Designing a minibinder for a universal stress protein

The target is a universal stress protein from a Cyclobacteriaceae bacterium.

Target sequence: MKIMIASDLSENSLLMIEEGVKLARQLNGAVWIIHVVDNTSQYSNLAPGLPKVWNWEEIEQYAIEFLTRETQKYGDVDKEVMVRIGDPKKEIIEQATKLDISYLIIGTHGNTGLSHWVMGSNAEYLIRHATVPVIVVPYKKEAH

Starting binder: MAPLEVRDREGEPDILGFPVPDSEGPLRVIGFRKEKDPEADRRRIERSRRVGEILSRIIKETRR

The predicted pose of the binder on its target:
């Protein structure tokens, strides 16, 4: 059983990683944590907190170090950290297929409930094009 | 809880969504592409119920 968790390096994704690691532990599975540095737009955002002048390799190294640091506490689970540069939804699908992932976990904004199930265009794309079930985790809004 | 359906631009159901119970927050959903084989869909729903029960317990324990 292999579980892939897509992180955007936010605090919400770290909570999602904790849930995904606990799920993998219950299933006696391994975890893959992936971040994709989006390079598909001239307005592509860098990871939060990165200087604007960093090249893609520096952004990639920062993401690797961040995820490694934030996940080292899960030493009891077989886990790997992966950072890719490209189109997030295409890279995630490609790696999930290549690694024979059993479940893909992604975060979304805007999922509001049973009677009004809204996943967002990225989640729908992943569900339609991935060969695996996708666990969609709604991010909580800040209490401001 | 019964699976939810998402429809494509032509109004045909193409995604099944299996809600994961959570009494206090926004729901997680296990979504997968609907196949033309009803037996395959039934098997994925059954497996996802088990995974969903585990995840629901994890959410409850993590939340405190």
């Amino acid at each position: 059983m292999k579980i892939m968790i897509a992180s955007d390096l936010s605090e919400n994704s770290l909570l999602m990683i904790e849930e995904g690691v606990k799920l993998a532990r219950q299933l006696n599975g391994a975890v893959w944590i992936i971040h994709v540095v989006d390079n598909t737009s001239q307005y592509s955002n860098l990871a939060p907190g990165l200087p604007k002048v960093w090249n893609w390799e520096e952004i990639e190294q920062y993401a690797i170090e961040f995820l490694t640091r934030e996940t080292q506490k899960y030493g009891d689970v077989d886990k790997e950290v992966m950072v890719r540069i490209g189109d997030p939804k295409k890279e995630i699908i490609e790696q999930a297929t290549k690694l024979d992932i059993s479940y893909l976990i992604i975060g979304t904004h805007g999922n509001t409930g049973l009677s009004h199930w809204v996943m967002g265009s990225n989640a729908e794309y992943l569900i339609r094009h991935a060969t695996v079930p996708v666990i969609v985790v709604p991010y909580k809004k800040e209490a401001h | 809880m019964a699976p939810l359906e998402v429809r494509d631009r032509e109004g045909e159901p193409d995604i099944l969504g299996f809600p994961v119970p959570d009494s206090e927050g926004p729901l997680r959903v296990i979504g997968f592409r609907k196949e033309k084989d009803p037996e395959a869909d039934r098997r994925r729903i059954e497996r996802s119920r088990r995974v969903g029960e585990i995840l629901s317990r994890i959410i409850k324990e993590t939340r405190r």

All structures and binding effects here are computed, not measured, and may be mistaken.

In round 1, would I58→W loosen the starting binder's grip?

Prediction: Yes, greatly. The binder's helical I58 rests against target K22 and L23, but with tryptophan no reliable pose emerges. The double ring may be too large here. The starting design remains the incumbent, the best so far.

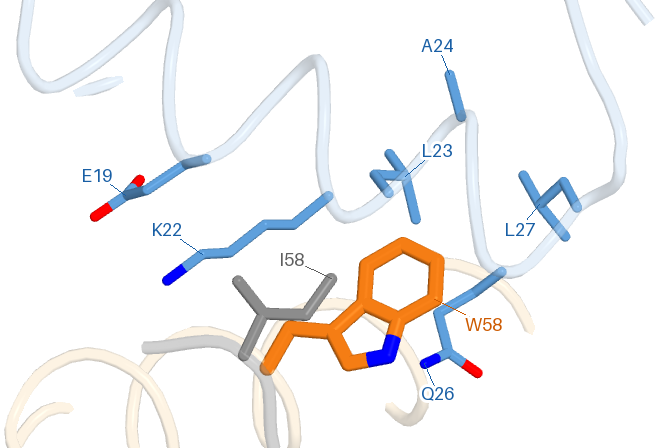
I58→W laid onto the earlier pose near target K22 and L23, with the old side chain gray, the new one orange and target residues blue. Each close-up shows one of several predicted models, with close polar atoms joined by dashes; the text goes by what most predictions agree on, which may be fewer bonds.

Should I prioritize D14→V, the substitution in round 2?

Prediction: There is no particular reason to; binding is about unchanged. The binder's D14 forms a salt bridge with target R128, which valine only grazes. That charge pair seems dispensable, and the incumbent stays.

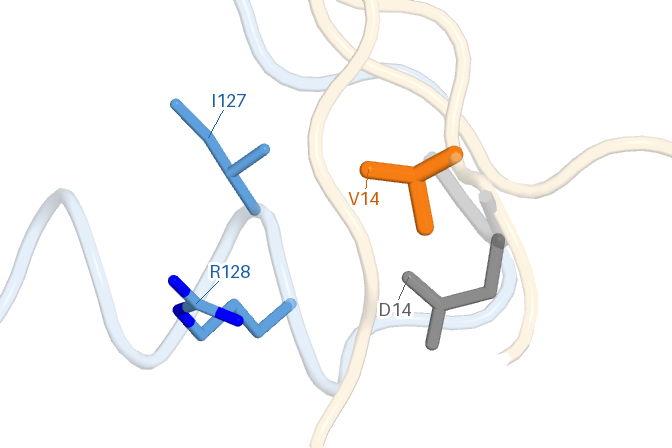
D14→V near target I127 and R128, with the old binder laid onto the new pose.

Does round 3's V6→I + P13→L + G31→A gain or lose affinity?

Prediction: It gains a great deal and becomes the incumbent. In the binder's strands, L13 lies against target I127 and R128, where proline had no steady contact, and A31 reaches I127 while keeping its backbone hydrogen bond to target V134. Loop residue 6 eases away from target W117. The pose shifts, bringing binder R44 to target P133 and binder S48 to target Y103. New nonpolar packing around I127 may help, but no single substitution can be credited.

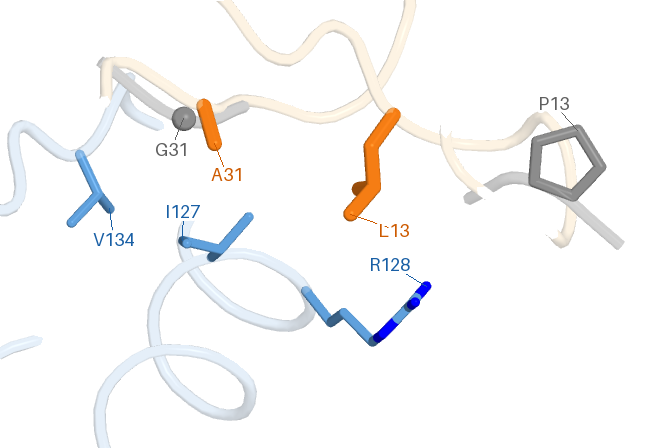
G31→A and P13→L with target I127, R128 and V134.

Would I30→M, in round 4, improve, impair or maintain binding?

Prediction: It likely impairs it, so I30 stays. Methionine keeps this strand position's contacts with target Y103 and I135 and adds P133, but binder S48 loses its backbone hydrogen bond to Y103. Stiffer, branched isoleucine may support the strand better.

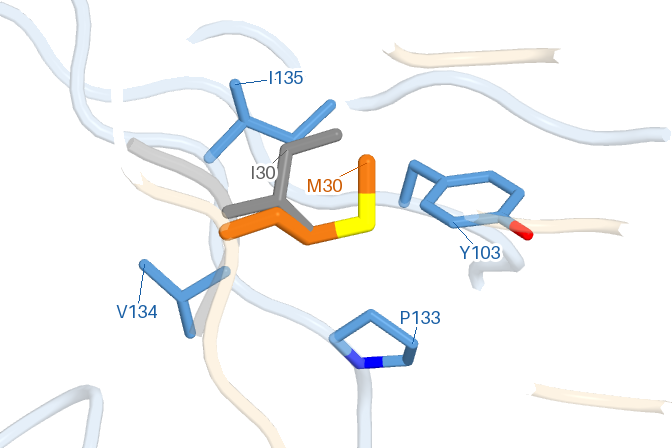
I30→M with target Y103, P133 and I135.

Does P26→K weaken or strengthen binding in round 5?

Prediction: Neither; it holds about steady. Proline and lysine both lean on target P138 from a binder loop, and the charge brings no evident benefit. The incumbent keeps P26.

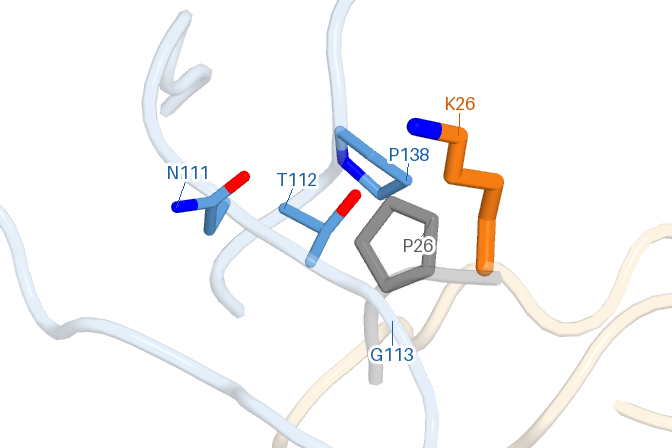
P26→K with target T112, G113 and P138.

Does round 6's V29→A + A31→M + R47→I leave affinity intact?

Prediction: No, it drops sharply, and all three are discarded. Binder A29 and M31 keep their backbone bonds to target V136 and V134, and M31 adds packing on V136. Helix position 47 trades target M1 for a faint touch on Y103, while binder L13 loses target I127. Methionine may crowd the paired strands, though the substitutions cannot be separated.

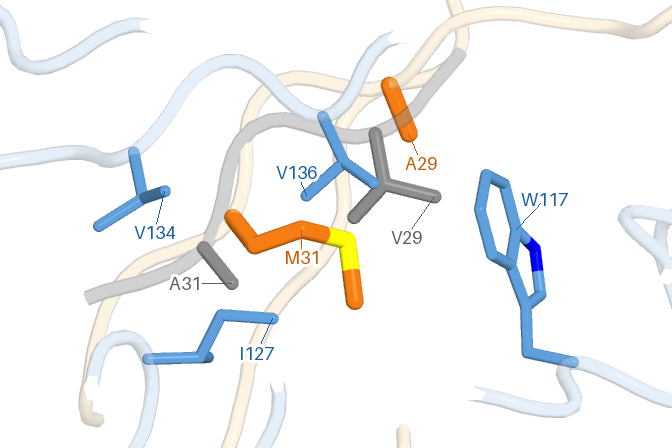
A31→M and V29→A with target W117, I127, V134 and V136.

Would the binder lose grip with P26→L in round 7?

Prediction: Yes, its grip would loosen, so P26 remains. Leucine still meets target P138, but binder L13 and S48 lose their packing on target I127 and Y103. Since lysine was tolerated, losing proline's rigidity is not enough to explain this, and the local contact offers no answer.

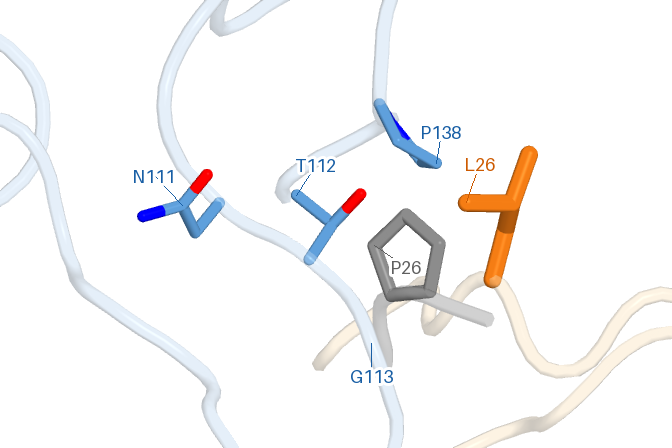
P26→L with target T112, G113 and P138.

Is round 8's L13→P + F32→W + R44→A worth prioritizing?

Prediction: Not particularly; binding is much the same, and the incumbent holds. Binder position 13 gives up target I127 and R128, position 44 gives up P133, and W32 only brushes I127 and P133. In the shifted pose, binder D14 regains its salt bridge to target R128. Gains and losses may cancel.

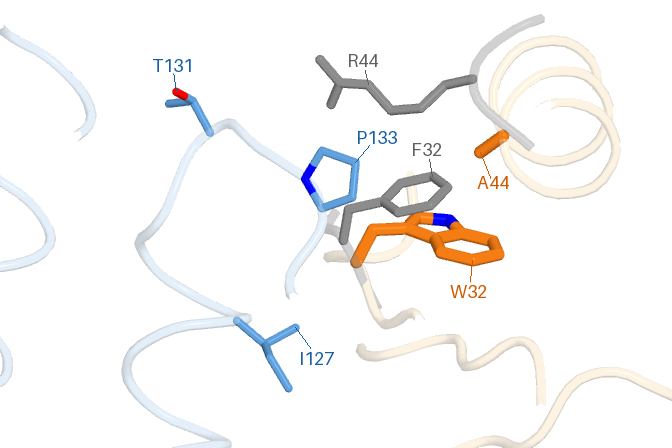
F32→W and R44→A with target I127, T131 and P133.

In round 9, does F32→W alone gain or lose affinity?

Prediction: It gains, giving a new incumbent. Both rings sit on target P133, so the contacts reveal no new partner. Aromatic faces stack well on proline, and the broader tryptophan may cover it better. This suggests that round 8's other substitutions together masked a benefit.

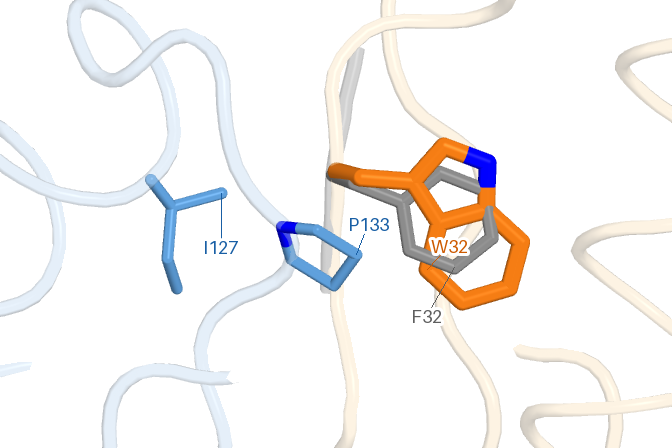
F32→W with target I127 and P133.

Is I58→A likely to improve, impair or maintain binding in round 10?

Prediction: It likely impairs it, and I58 stays. Isoleucine now spans target E19, K22 and L23, whereas alanine reaches only K22. Together with round 1, this suggests the binder's helix needs enough nonpolar bulk here to cover L23, though less than tryptophan's.

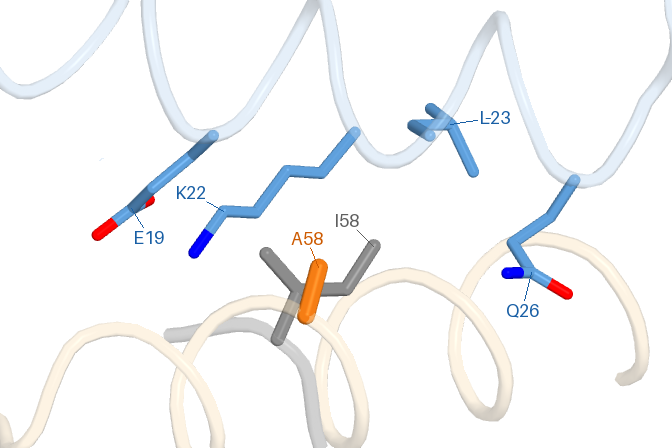
I58→A with target E19, K22 and L23.

Does round 11's R28→L weaken or strengthen binding?

Prediction: It strengthens it, and L28 joins the incumbent. Arginine at this strand position hardly reaches target V136 and P138, while leucine settles on I135 and V137, a nonpolar surface that plausibly suits it better. The preceding binder loop also gains hydrogen bonds, from D22 to target K141 and from E24 to target H109.

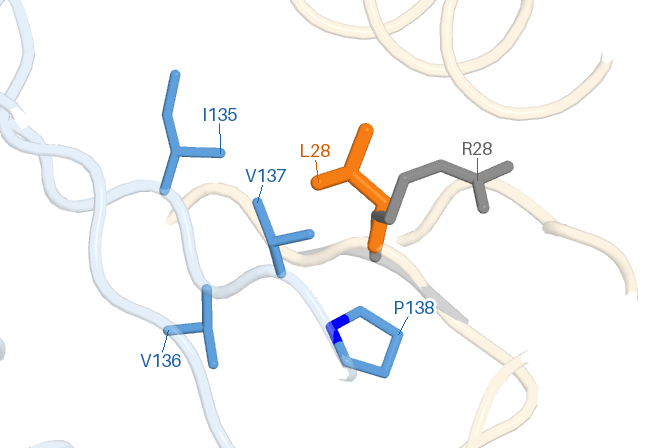
R28→L with target I135, V136, V137 and P138.

Does affinity remain intact with I15→L in round 12?

Prediction: No, it falls, so I15 is kept. Neither side chain steadily touches the target, yet binder D8 and E12 lose their salt bridges to target R128, and binder L13 leaves target I127. The effect is probably indirect, perhaps because isoleucine better maintains the strand's shape.

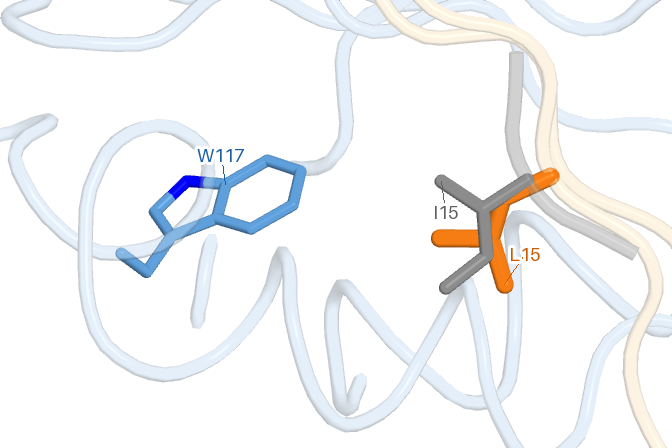
I15→L with target W117.

Would E10→D cost the binder any grip in round 13?

Prediction: No, its grip stays about the same. Either acid in this binder loop makes only glancing contact with target R128, so the shorter side chain seems to matter little. The incumbent is unchanged.

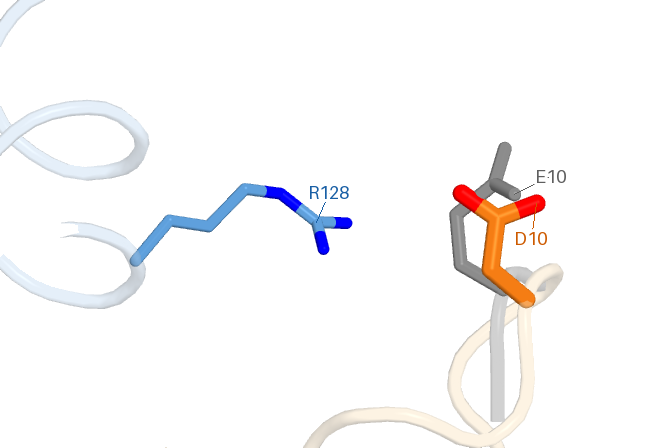
E10→D with target R128.

Should round 14's L28→M + R47→V + I58→F get priority?

Prediction: There is no clear case; binding is roughly level, and the incumbent stands. Binder M28 keeps target I135 and V137, V47 keeps Y103, and F58 holds K22 and L23 while exchanging E19 for Q26. These nonpolar replacements appear acceptable together, and position 58 can evidently house a single ring.

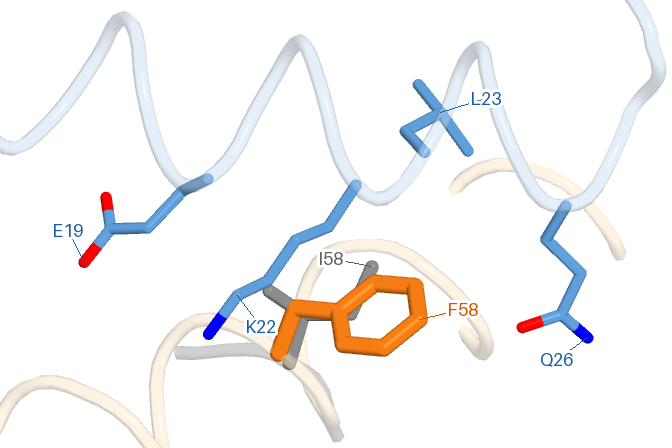
I58→F with target E19, K22, L23 and Q26.

Is affinity gained or lost with S23→A + G25→A + L28→R in round 15?

Prediction: Much is lost, and the incumbent stays. Binder A23 lets go of target P138, A25 moves onto it, and R28 still lies on target I135 and V137. The loop's hydrogen bonds to target K141 and H109 disappear. Restoring arginine probably contributes, given round 11, but the loop substitutions may also hurt.

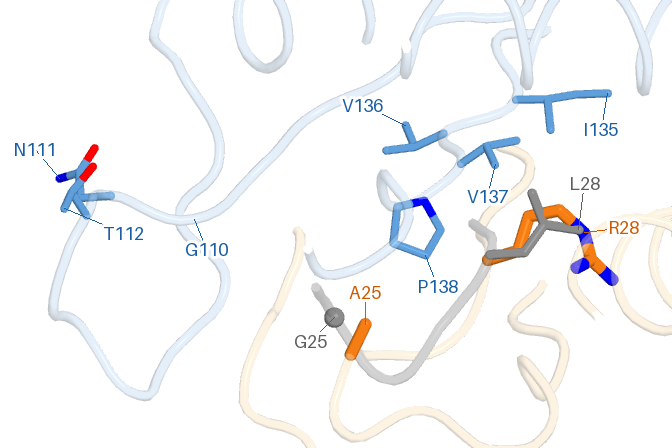
L28→R and G25→A with target T112, I135, V137 and P138.

Would round 16's D22→E + L28→W + R33→D improve, impair or maintain binding?

Prediction: It likely impairs it severely, and none is kept. Binder E22 loses the backbone bond to target K141, and D33 loses arginine's hydrogen bond to the backbone of target R128. Binder W28 leaves target I135 and V137 for L114 and a backbone bond to V136. Tryptophan may disturb the strand pairing, but its share is unknown.

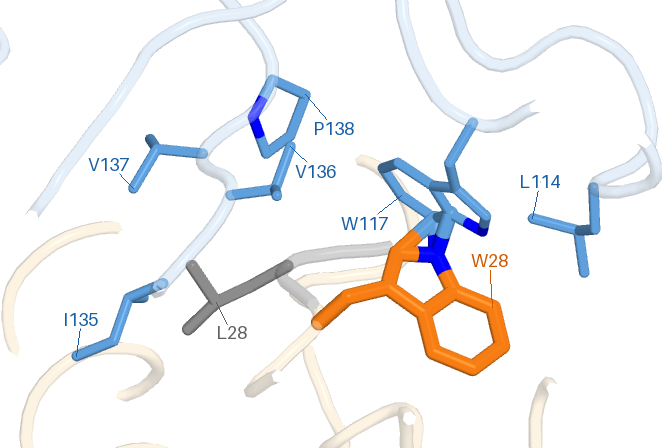
L28→W with target L114, I135, V136 and V137.

The best design overall is the incumbent from round 11, carrying V6→I + P13→L + R28→L + G31→A + F32→W. It is predicted to bind far better than the start, with a confidently modelled interface.

Final binder: MAPLEIRDREGELDILGFPVPDSEGPLLVIAWRKEKDPEADRRRIERSRRVGEILSRIIKETRR

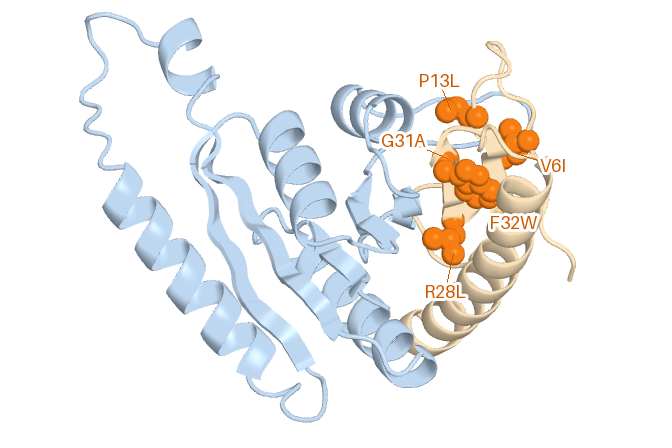
The final complex, with the target pale blue, the binder pale orange and side chains that differ from the start as orange spheres.

What does this target want from a binder?

The predictions favor a strand whose backbone pairs with target V134 and V136 through binder V29 and A31. Along it, they favor a medium nonpolar side chain at 28 for target I135 and V137, isoleucine at 30 for Y103 and I135, and tryptophan at 32 for P133. Binder L13 and a small A31 cover target I127, although their benefit appears only in combination.

The binder's helix covers target L23 with V51, I54, L55 and I58, and position 58 seems to need a medium to large nonpolar residue. Polar contacts line the edges: binder D8 and E12 with target R128, D22 and E24 with target K141 and H109, and R63 with target E19.

The predictions argue against alanine or tryptophan at binder position 58, arginine at 28, methionine at 30, and leucine at 15 or 26. Tryptophan at 28 and methionine at 31 are also suspect, though each was tried only alongside other substitutions.